Side chains for a minibinder against a bacterial cupin domain-containing protein

How can a helical binder grip a surface made almost entirely of loops? This site on a bacterial cupin domain-containing protein mixes aromatic and aliphatic side chains with polar backbone groups, so a partner must cover greasy patches without stranding groups that need hydrogen bonds. All structures and binding effects described here come from computation, not measurement.

The target sequence: MTFDAINFNEKLAKFNDHWSPRVIAEMNDYQFKLAKVEGAFIWHQHDDTDEVFIVINGTLNIEFRDGKVTLNAGEMYVVPKGVEHKPIANNECHIMLVEPRGVINTGESHTGENNTGESHTGENNTGESHTRESDTGQSRNKLTAKNDVWI

The starting binder, 83 residues long: KAWADMTFDERIAATRNAKSEDELLQMFQAQAKEHYASGEPLSDADREVLRAFLQKAKDNKVVRNVMFGVGHQNGIDLEEVAQ

Structure prediction before any mutation:
């Protein structure tokens, strides 16, 4: 057990790329991820998980189909599962995301997508007998995140 | 026409003719998620489609940064593809 605080700005100084979250800590099955963001992201949603946005430096706008929230440094917002949203930062913004392990930040696709897409090669199989027991939310929470980048 | 139902030539044309950043990024997301779901290395055709995206966004640093982030989360090394 080490007794060192995590300093957000020290971690943020270690990378410069945008829209590429780094895991800095875990608590139970949740991950705390830091990201630098600028511009408009993609409309997306997470069907099975809530997502926390915390602004550390700068300002983040989160657009919804029926509203908008603006977060300044020191503010946070919880996007409920199943709610489509689009993060937008007019200038570089530093954020923390909190969400379960295994969530891909691009979320579910609505363009031609019928399933999770994780085990479906060949374009979403028209009625192939994949069981409902492949509860994607449950499976995603239990998987080791393949593309985690710890910092 | 859904991205998943497009041929290679149709995907190249759709990428080159994208009318907005949202449309372009939605198509890029679909391409990246297909790759993630396949579990396979990028094919030569996949690389050509990804290069078309990078060319379409060549003068838009913000959109390119989103593409790089989305790509990396889906197991795509766009820096390697761009070479």

The binder faces the target with helices 2 and 4. Each mutant is made from, and compared with, the template, meaning the best design so far.

Could you tell me whether R47K improves the binder's predicted affinity?

Result: No, predicted affinity is steady, and the template is unchanged. Binder position 47 lies on helix 3, where neither arginine nor lysine keeps in touch with the target, and the substitution preserves the positive charge.

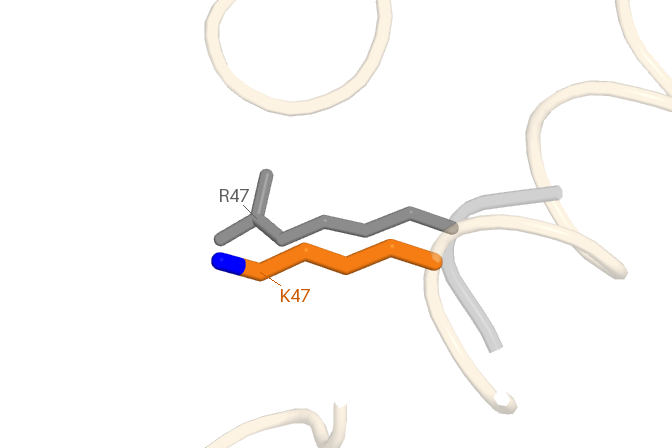
R47K, with the old side chain gray and the new one orange; target residues, blue in these close-ups, are too distant to appear here. Here and below, any dashes link polar atoms that lie close in one sampled model; the text counts only contacts that most of the models share.

Does V70I/N74L strengthen or weaken the modelled complex?

Result: It strengthens the modelled complex and becomes the template. On helix 4, Ile70 keeps valine's contacts with target Phe41 and Thr106 and also reaches Ile42. Binder Leu74 rests against target Ile104, which asparagine only grazed. Fuller hydrophobic contact probably outweighs the lost hydrogen bond from binder Gln29 to the target's Thr106 backbone, though neither substitution can be credited alone.

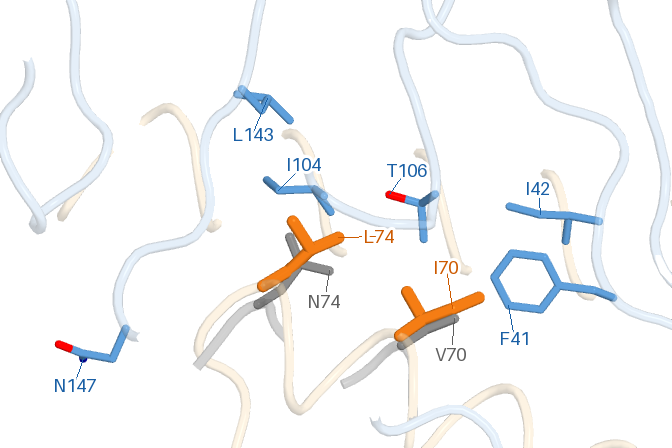
V70I/N74L, with target residues including Phe41, Ile42, Ile104 and Thr106.

True or false: Q29K/A37L makes this a weaker binder in the model.

Result: True, it is predicted to become weaker, and the template stays. On helix 2, Lys29 lies against target Ile42 and Thr106 as glutamine did, adding a hydrogen bond to the Thr106 backbone. Binder Leu37 loses alanine's faint touch on target Leu143, and the binder repositions. An extra hydrogen bond is no guarantee of a better fit.

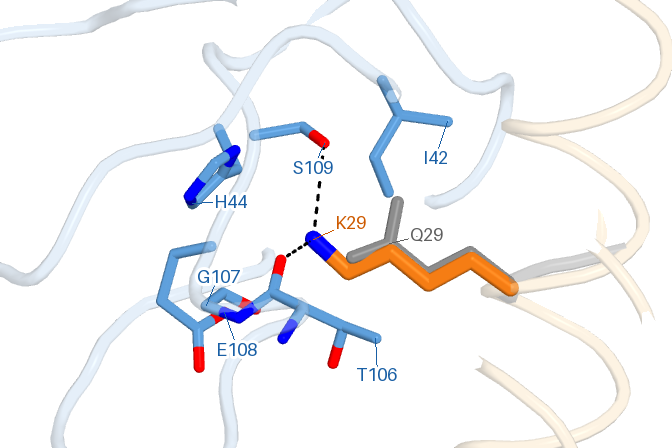
Q29K near target Ile42, Thr106 and Gly107, with the old binder overlaid on the new pose.

Would swapping the template for the A37S mutant improve predicted binding?

Result: No, the predicted change is lateral, so Ala37 stays. Serine gives up the light contact with target Leu143, and as the binder moves, its Tyr36 stops leaning on target Lys146. These losses appear to cost little.

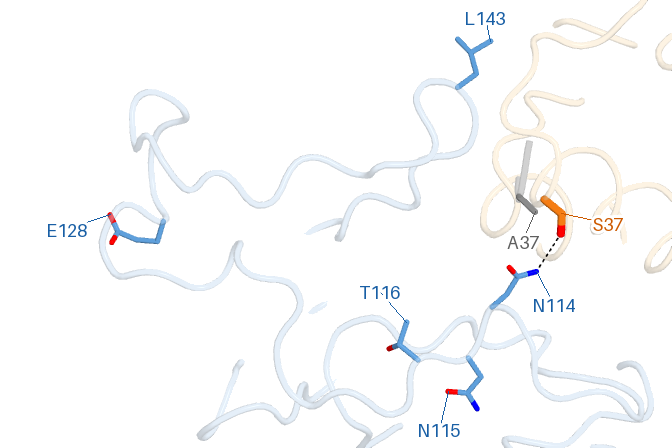
A37S, with target residues including Asn114, Glu128 and Leu143.

Can you say whether Y36L/S38A improves computed affinity?

Result: No, computed affinity holds level, and neither substitution is kept. On helix 2, Tyr36 touches target Ile104, Leu143, Thr144 and Lys146, hydrogen bonding to the backbone of the last two. Leucine retains only Leu143, while binder position 38 stays out of contact. Binder Gln29 regains its bond to the target's Thr106 backbone, which may offset some of the loss.

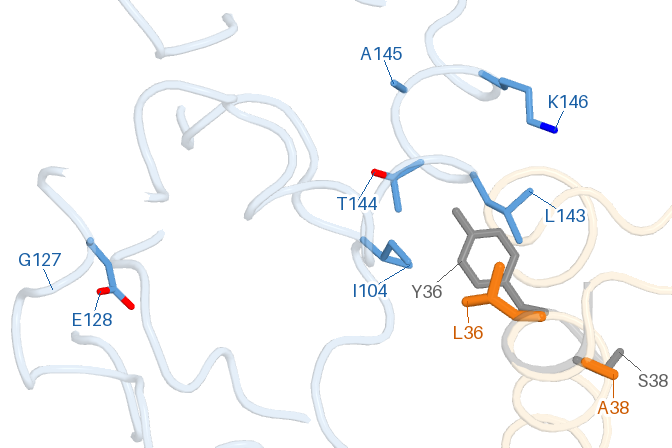
Y36L/S38A near target Ile104, Leu143, Thr144 and Lys146.

Is D22E expected to strengthen or weaken the complex?

Result: It is expected to do neither, and the template keeps Asp22. Both acids form a salt bridge from helix 2 to target Lys86, suggesting that this pairing tolerates extra length. Binder Gln73 loses its hydrogen bond to the target's Asn105 backbone without evident cost.

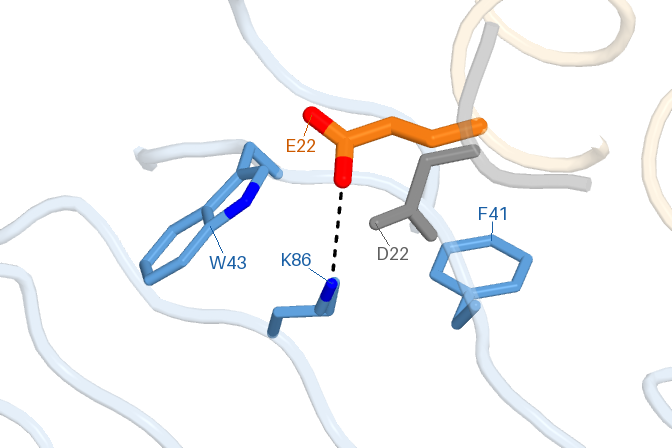
D22E with target Phe41, Trp43 and Lys86.

True or false: Y36L/I70L weakens predicted binding.

Result: True, predicted binding weakens, and the mutant is set aside. The binder shifts, and Leu36 trades tyrosine's network for a glancing contact with target Ile104. Binder Leu70 keeps target Phe41 and Ile42 but loses Thr106. Since Y36L is tolerated alongside S38A, suspicion falls on the altered branching at position 70, or on the combination.

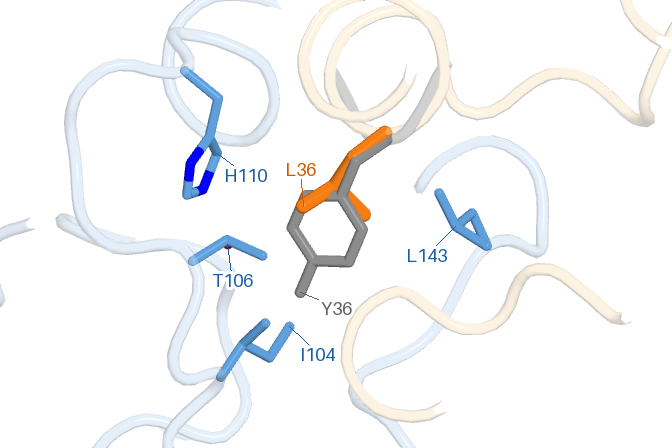
Y36L near target Ile104, Thr106 and Leu143, with the old binder overlaid on the new pose.

Would replacing the template with L25N/Y36D improve our hit in the model?

Result: No, it is a predicted setback. On helix 2, Leu25 sits against target Ile42, whereas asparagine merely skims Ala40 and Ile42. Binder Asp36 keeps none of tyrosine's contacts. Exchanging two sizeable nonpolar surfaces for short polar groups probably costs more than binder Gln73 recovers by reaching target Pro21.

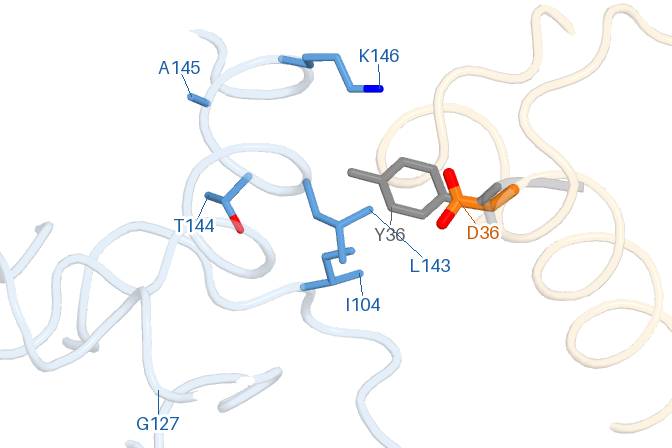
Y36D near target Ile104, Leu143, Thr144 and Lys146.

Would you tell me whether D22P/Y36F raises predicted affinity?

Result: No, predicted affinity drops sharply, and the template stands. The mutant cannot be placed reliably on the target, so its contacts are unknown. Proline cannot form the salt bridge with target Lys86 and may disturb helix 2, while phenylalanine lacks tyrosine's hydrogen-bonding hydroxyl. Either could contribute.

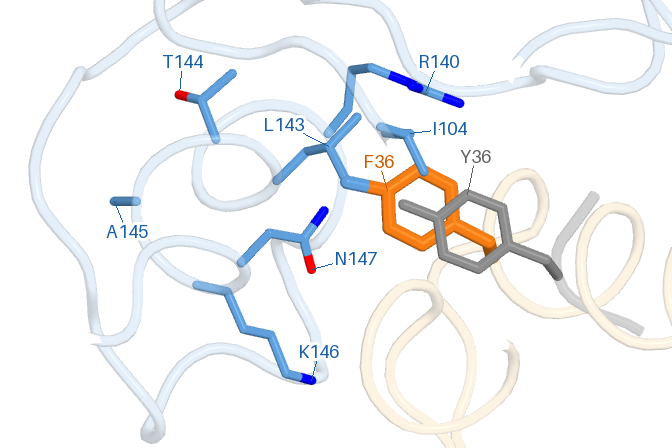
Y36F near target Ile104, Leu143, Thr144 and Lys146.

Does K33N/Q73T tighten or loosen the computed complex?

Result: Neither, by computation, and the pair is not adopted. Binder Lys33 on helix 2 hydrogen bonds to the backbone of target Thr106 and Gly107 and touches Thr106 and Leu143; asparagine keeps only Leu143. On helix 4, Thr73 abandons glutamine's hold on target Asn105 and just brushes Trp19. The binder moves, and its Ile70 leaves target Ile42. The contacts do not explain why so many losses are tolerated.

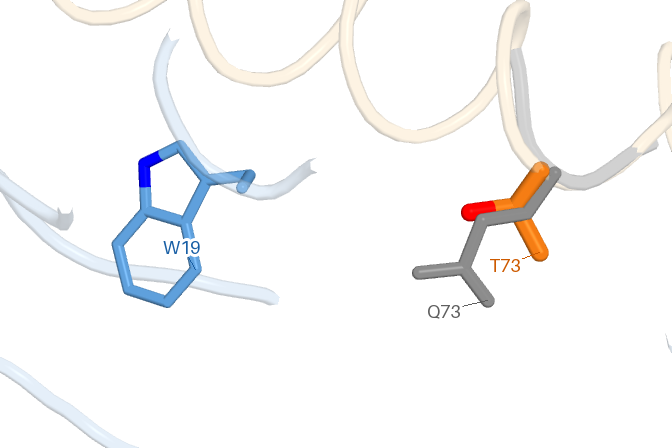
Q73T beside target Trp19, with the old binder overlaid on the new pose.

True or false: A37Y/V66N is predicted to make a weaker binder.

Result: True, it is weaker in the model and goes no further. Binder Tyr37 reaches target Ile104 in place of alanine's slight contact with Leu143. On helix 4, Asn66 keeps valine's contact with target Trp19 but loses Phe41, bonding to the Ala40 backbone instead. In the altered pose, binder Lys33 and Gln73 gain contacts, but Ile70, Gln73 and Leu74 lose interactions with target Ile42, Asn105 and Ile104, respectively. Disrupted hydrophobic packing is a plausible cause.

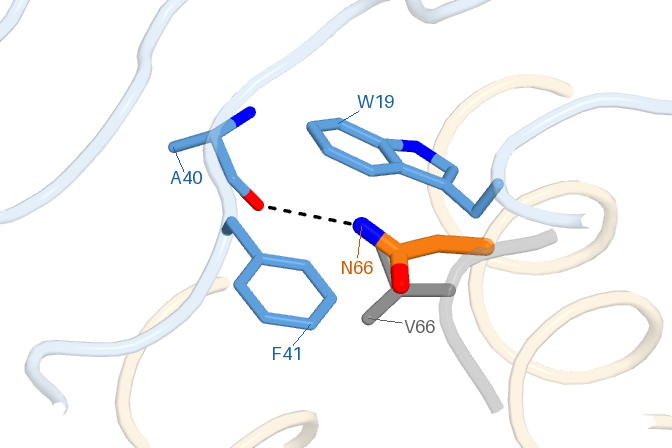
V66N with target Trp19, Ala40 and Phe41.

Would trading the template for N65L improve expected binding?

Result: No, it is a large predicted setback. Binder Asn65 on helix 4 lies against target His18, and also hydrogen bonds to it in the starting design. The leucine mutant has no trustworthy placement. The two side chains are similar in size, so the polar amide may be what suits this spot.

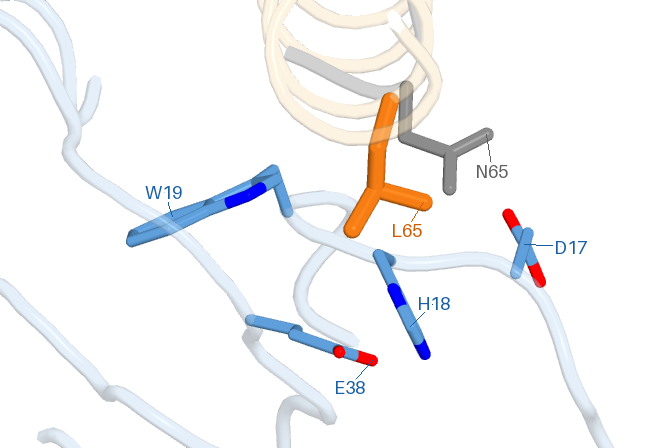
N65L overlaid on the earlier design's pose, with target Asp17, His18, Trp19 and Glu38.

May I ask whether G69A improves modelled affinity?

Result: No, modelled affinity drops, and Gly69 stays. This helix 4 glycine scarcely meets target His18 and Trp19. Alanine presses against Trp19 and the binder shifts, gaining contacts through Val62 and Gln73. However, binder Lys33 loses its bond to target Gly107, and binder Tyr36 loses packing against target Ile104 and Lys146. Even a methyl group seems enough to push the binder out of register.

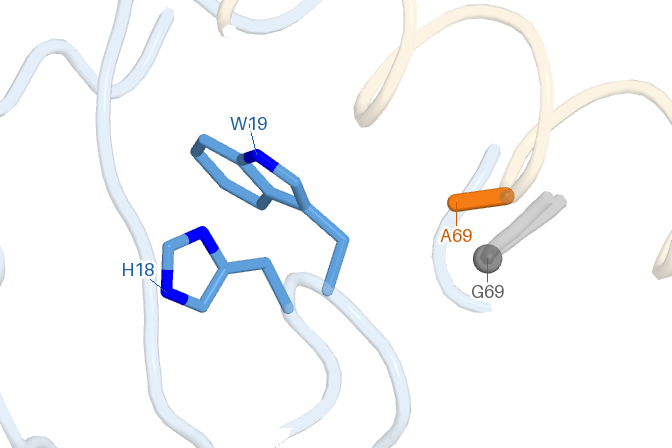
G69A with target His18 and Trp19.

Does E21D/H72D strengthen or weaken the predicted complex?

Result: It strengthens the predicted complex, and both substitutions join the template. Binder position 21 on helix 2 makes no lasting contact with either acid in place. On helix 4, Asp72 preserves histidine's hydrogen bond to target Ser20 but drops its contact with Val149, and the binder resettles. A carboxylate may be a better partner for serine, but the contacts leave the gain unexplained and neither substitution is isolated.

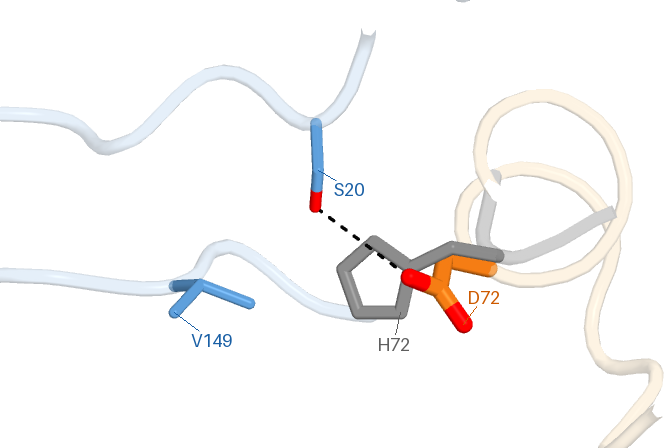
H72D with target Ser20 and Val149.

True or false: K33Y/G69L weakens computed binding.

Result: True, computed binding becomes far weaker, and the template is retained. No dependable pose emerges. Tyrosine removes the lysine that bonds to the backbone of target Thr106 and Gly107, and leucine adds bulk beside target His18 and Trp19. Crowding would fit the G69A result, although both substitutions may matter.

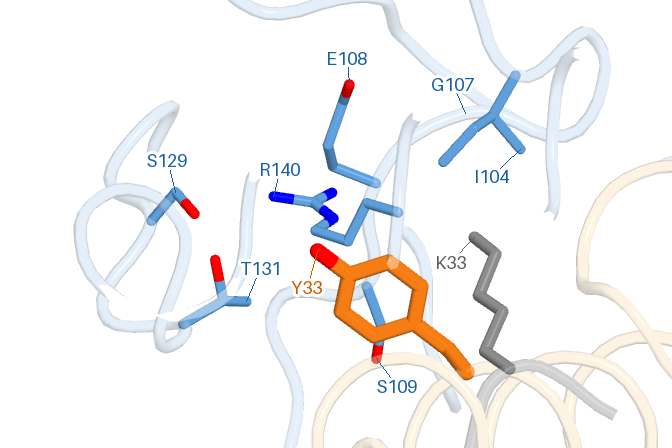
K33Y near target Ile104, Gly107, Glu108 and Ser109.

Would exchanging the template for Q29A improve predicted binding?

Result: Yes, it is a large predicted improvement and becomes the template. Binder Gln29 on helix 2 rests on target Ile42, whereas alanine only brushes Ile42 and Thr106. The binder settles differently: its Gln26 reaches target Ile42 and its Gln73 reaches target Ile104, while its Ile70 leaves Ile42. The smaller side chain probably allows a better overall seating.

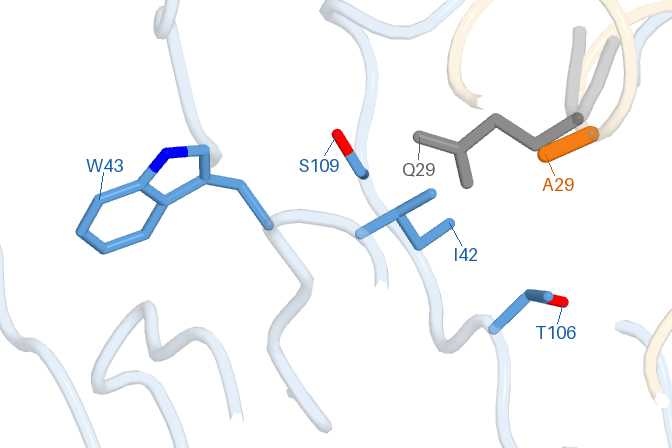
Q29A with target Ile42, Trp43, Thr106 and Ser109.

The best design overall carries E21D/Q29A/V70I/H72D/N74L. It has a confidently modelled interface and is predicted to bind far better than the starting design.

Its sequence: KAWADMTFDERIAATRNAKSDDELLQMFAAQAKEHYASGEPLSDADREVLRAFLQKAKDNKVVRNVMFGIGDQLGIDLEEVAQ

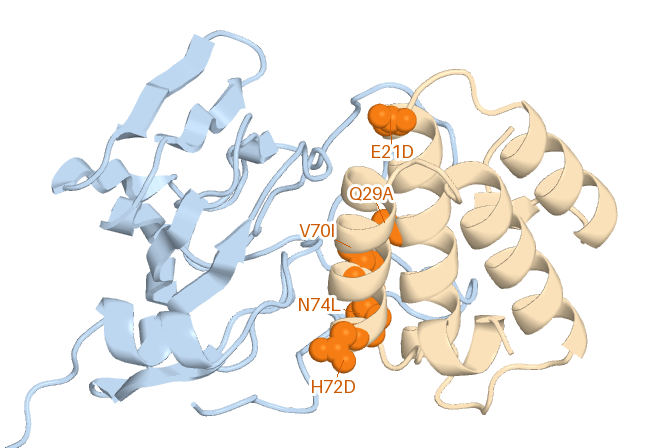
The whole final complex, with the target pale blue, the binder pale orange and side chains that differ from the start as orange spheres.

What does this target want from a binder? The predictions favor a hydrophobic face on helix 4, with binder Val66 against target Trp19 and Phe41, binder Ile70 against target Phe41 and Thr106, and binder Leu74 against target Ile104. They also favor small residues at binder positions 29 and 69, and asparagine at 65 beside target His18. Aspartates at binder positions 21 and 72 are supported only as a pair.

Polar contacts complete the modelled interface. Binder Asp22 pairs with target Lys86, where glutamate serves about as well, and binder Trp3, Lys33, Tyr36 and Gln73 hydrogen bond to the target's loop backbone, although the last three are replaceable in some combinations. The predictions argue most directly against leucine at binder position 65 and added bulk at 69. Paired substitutions also advise caution with proline at 22, short polar residues at 25, 36 and 66, and leucine at 70.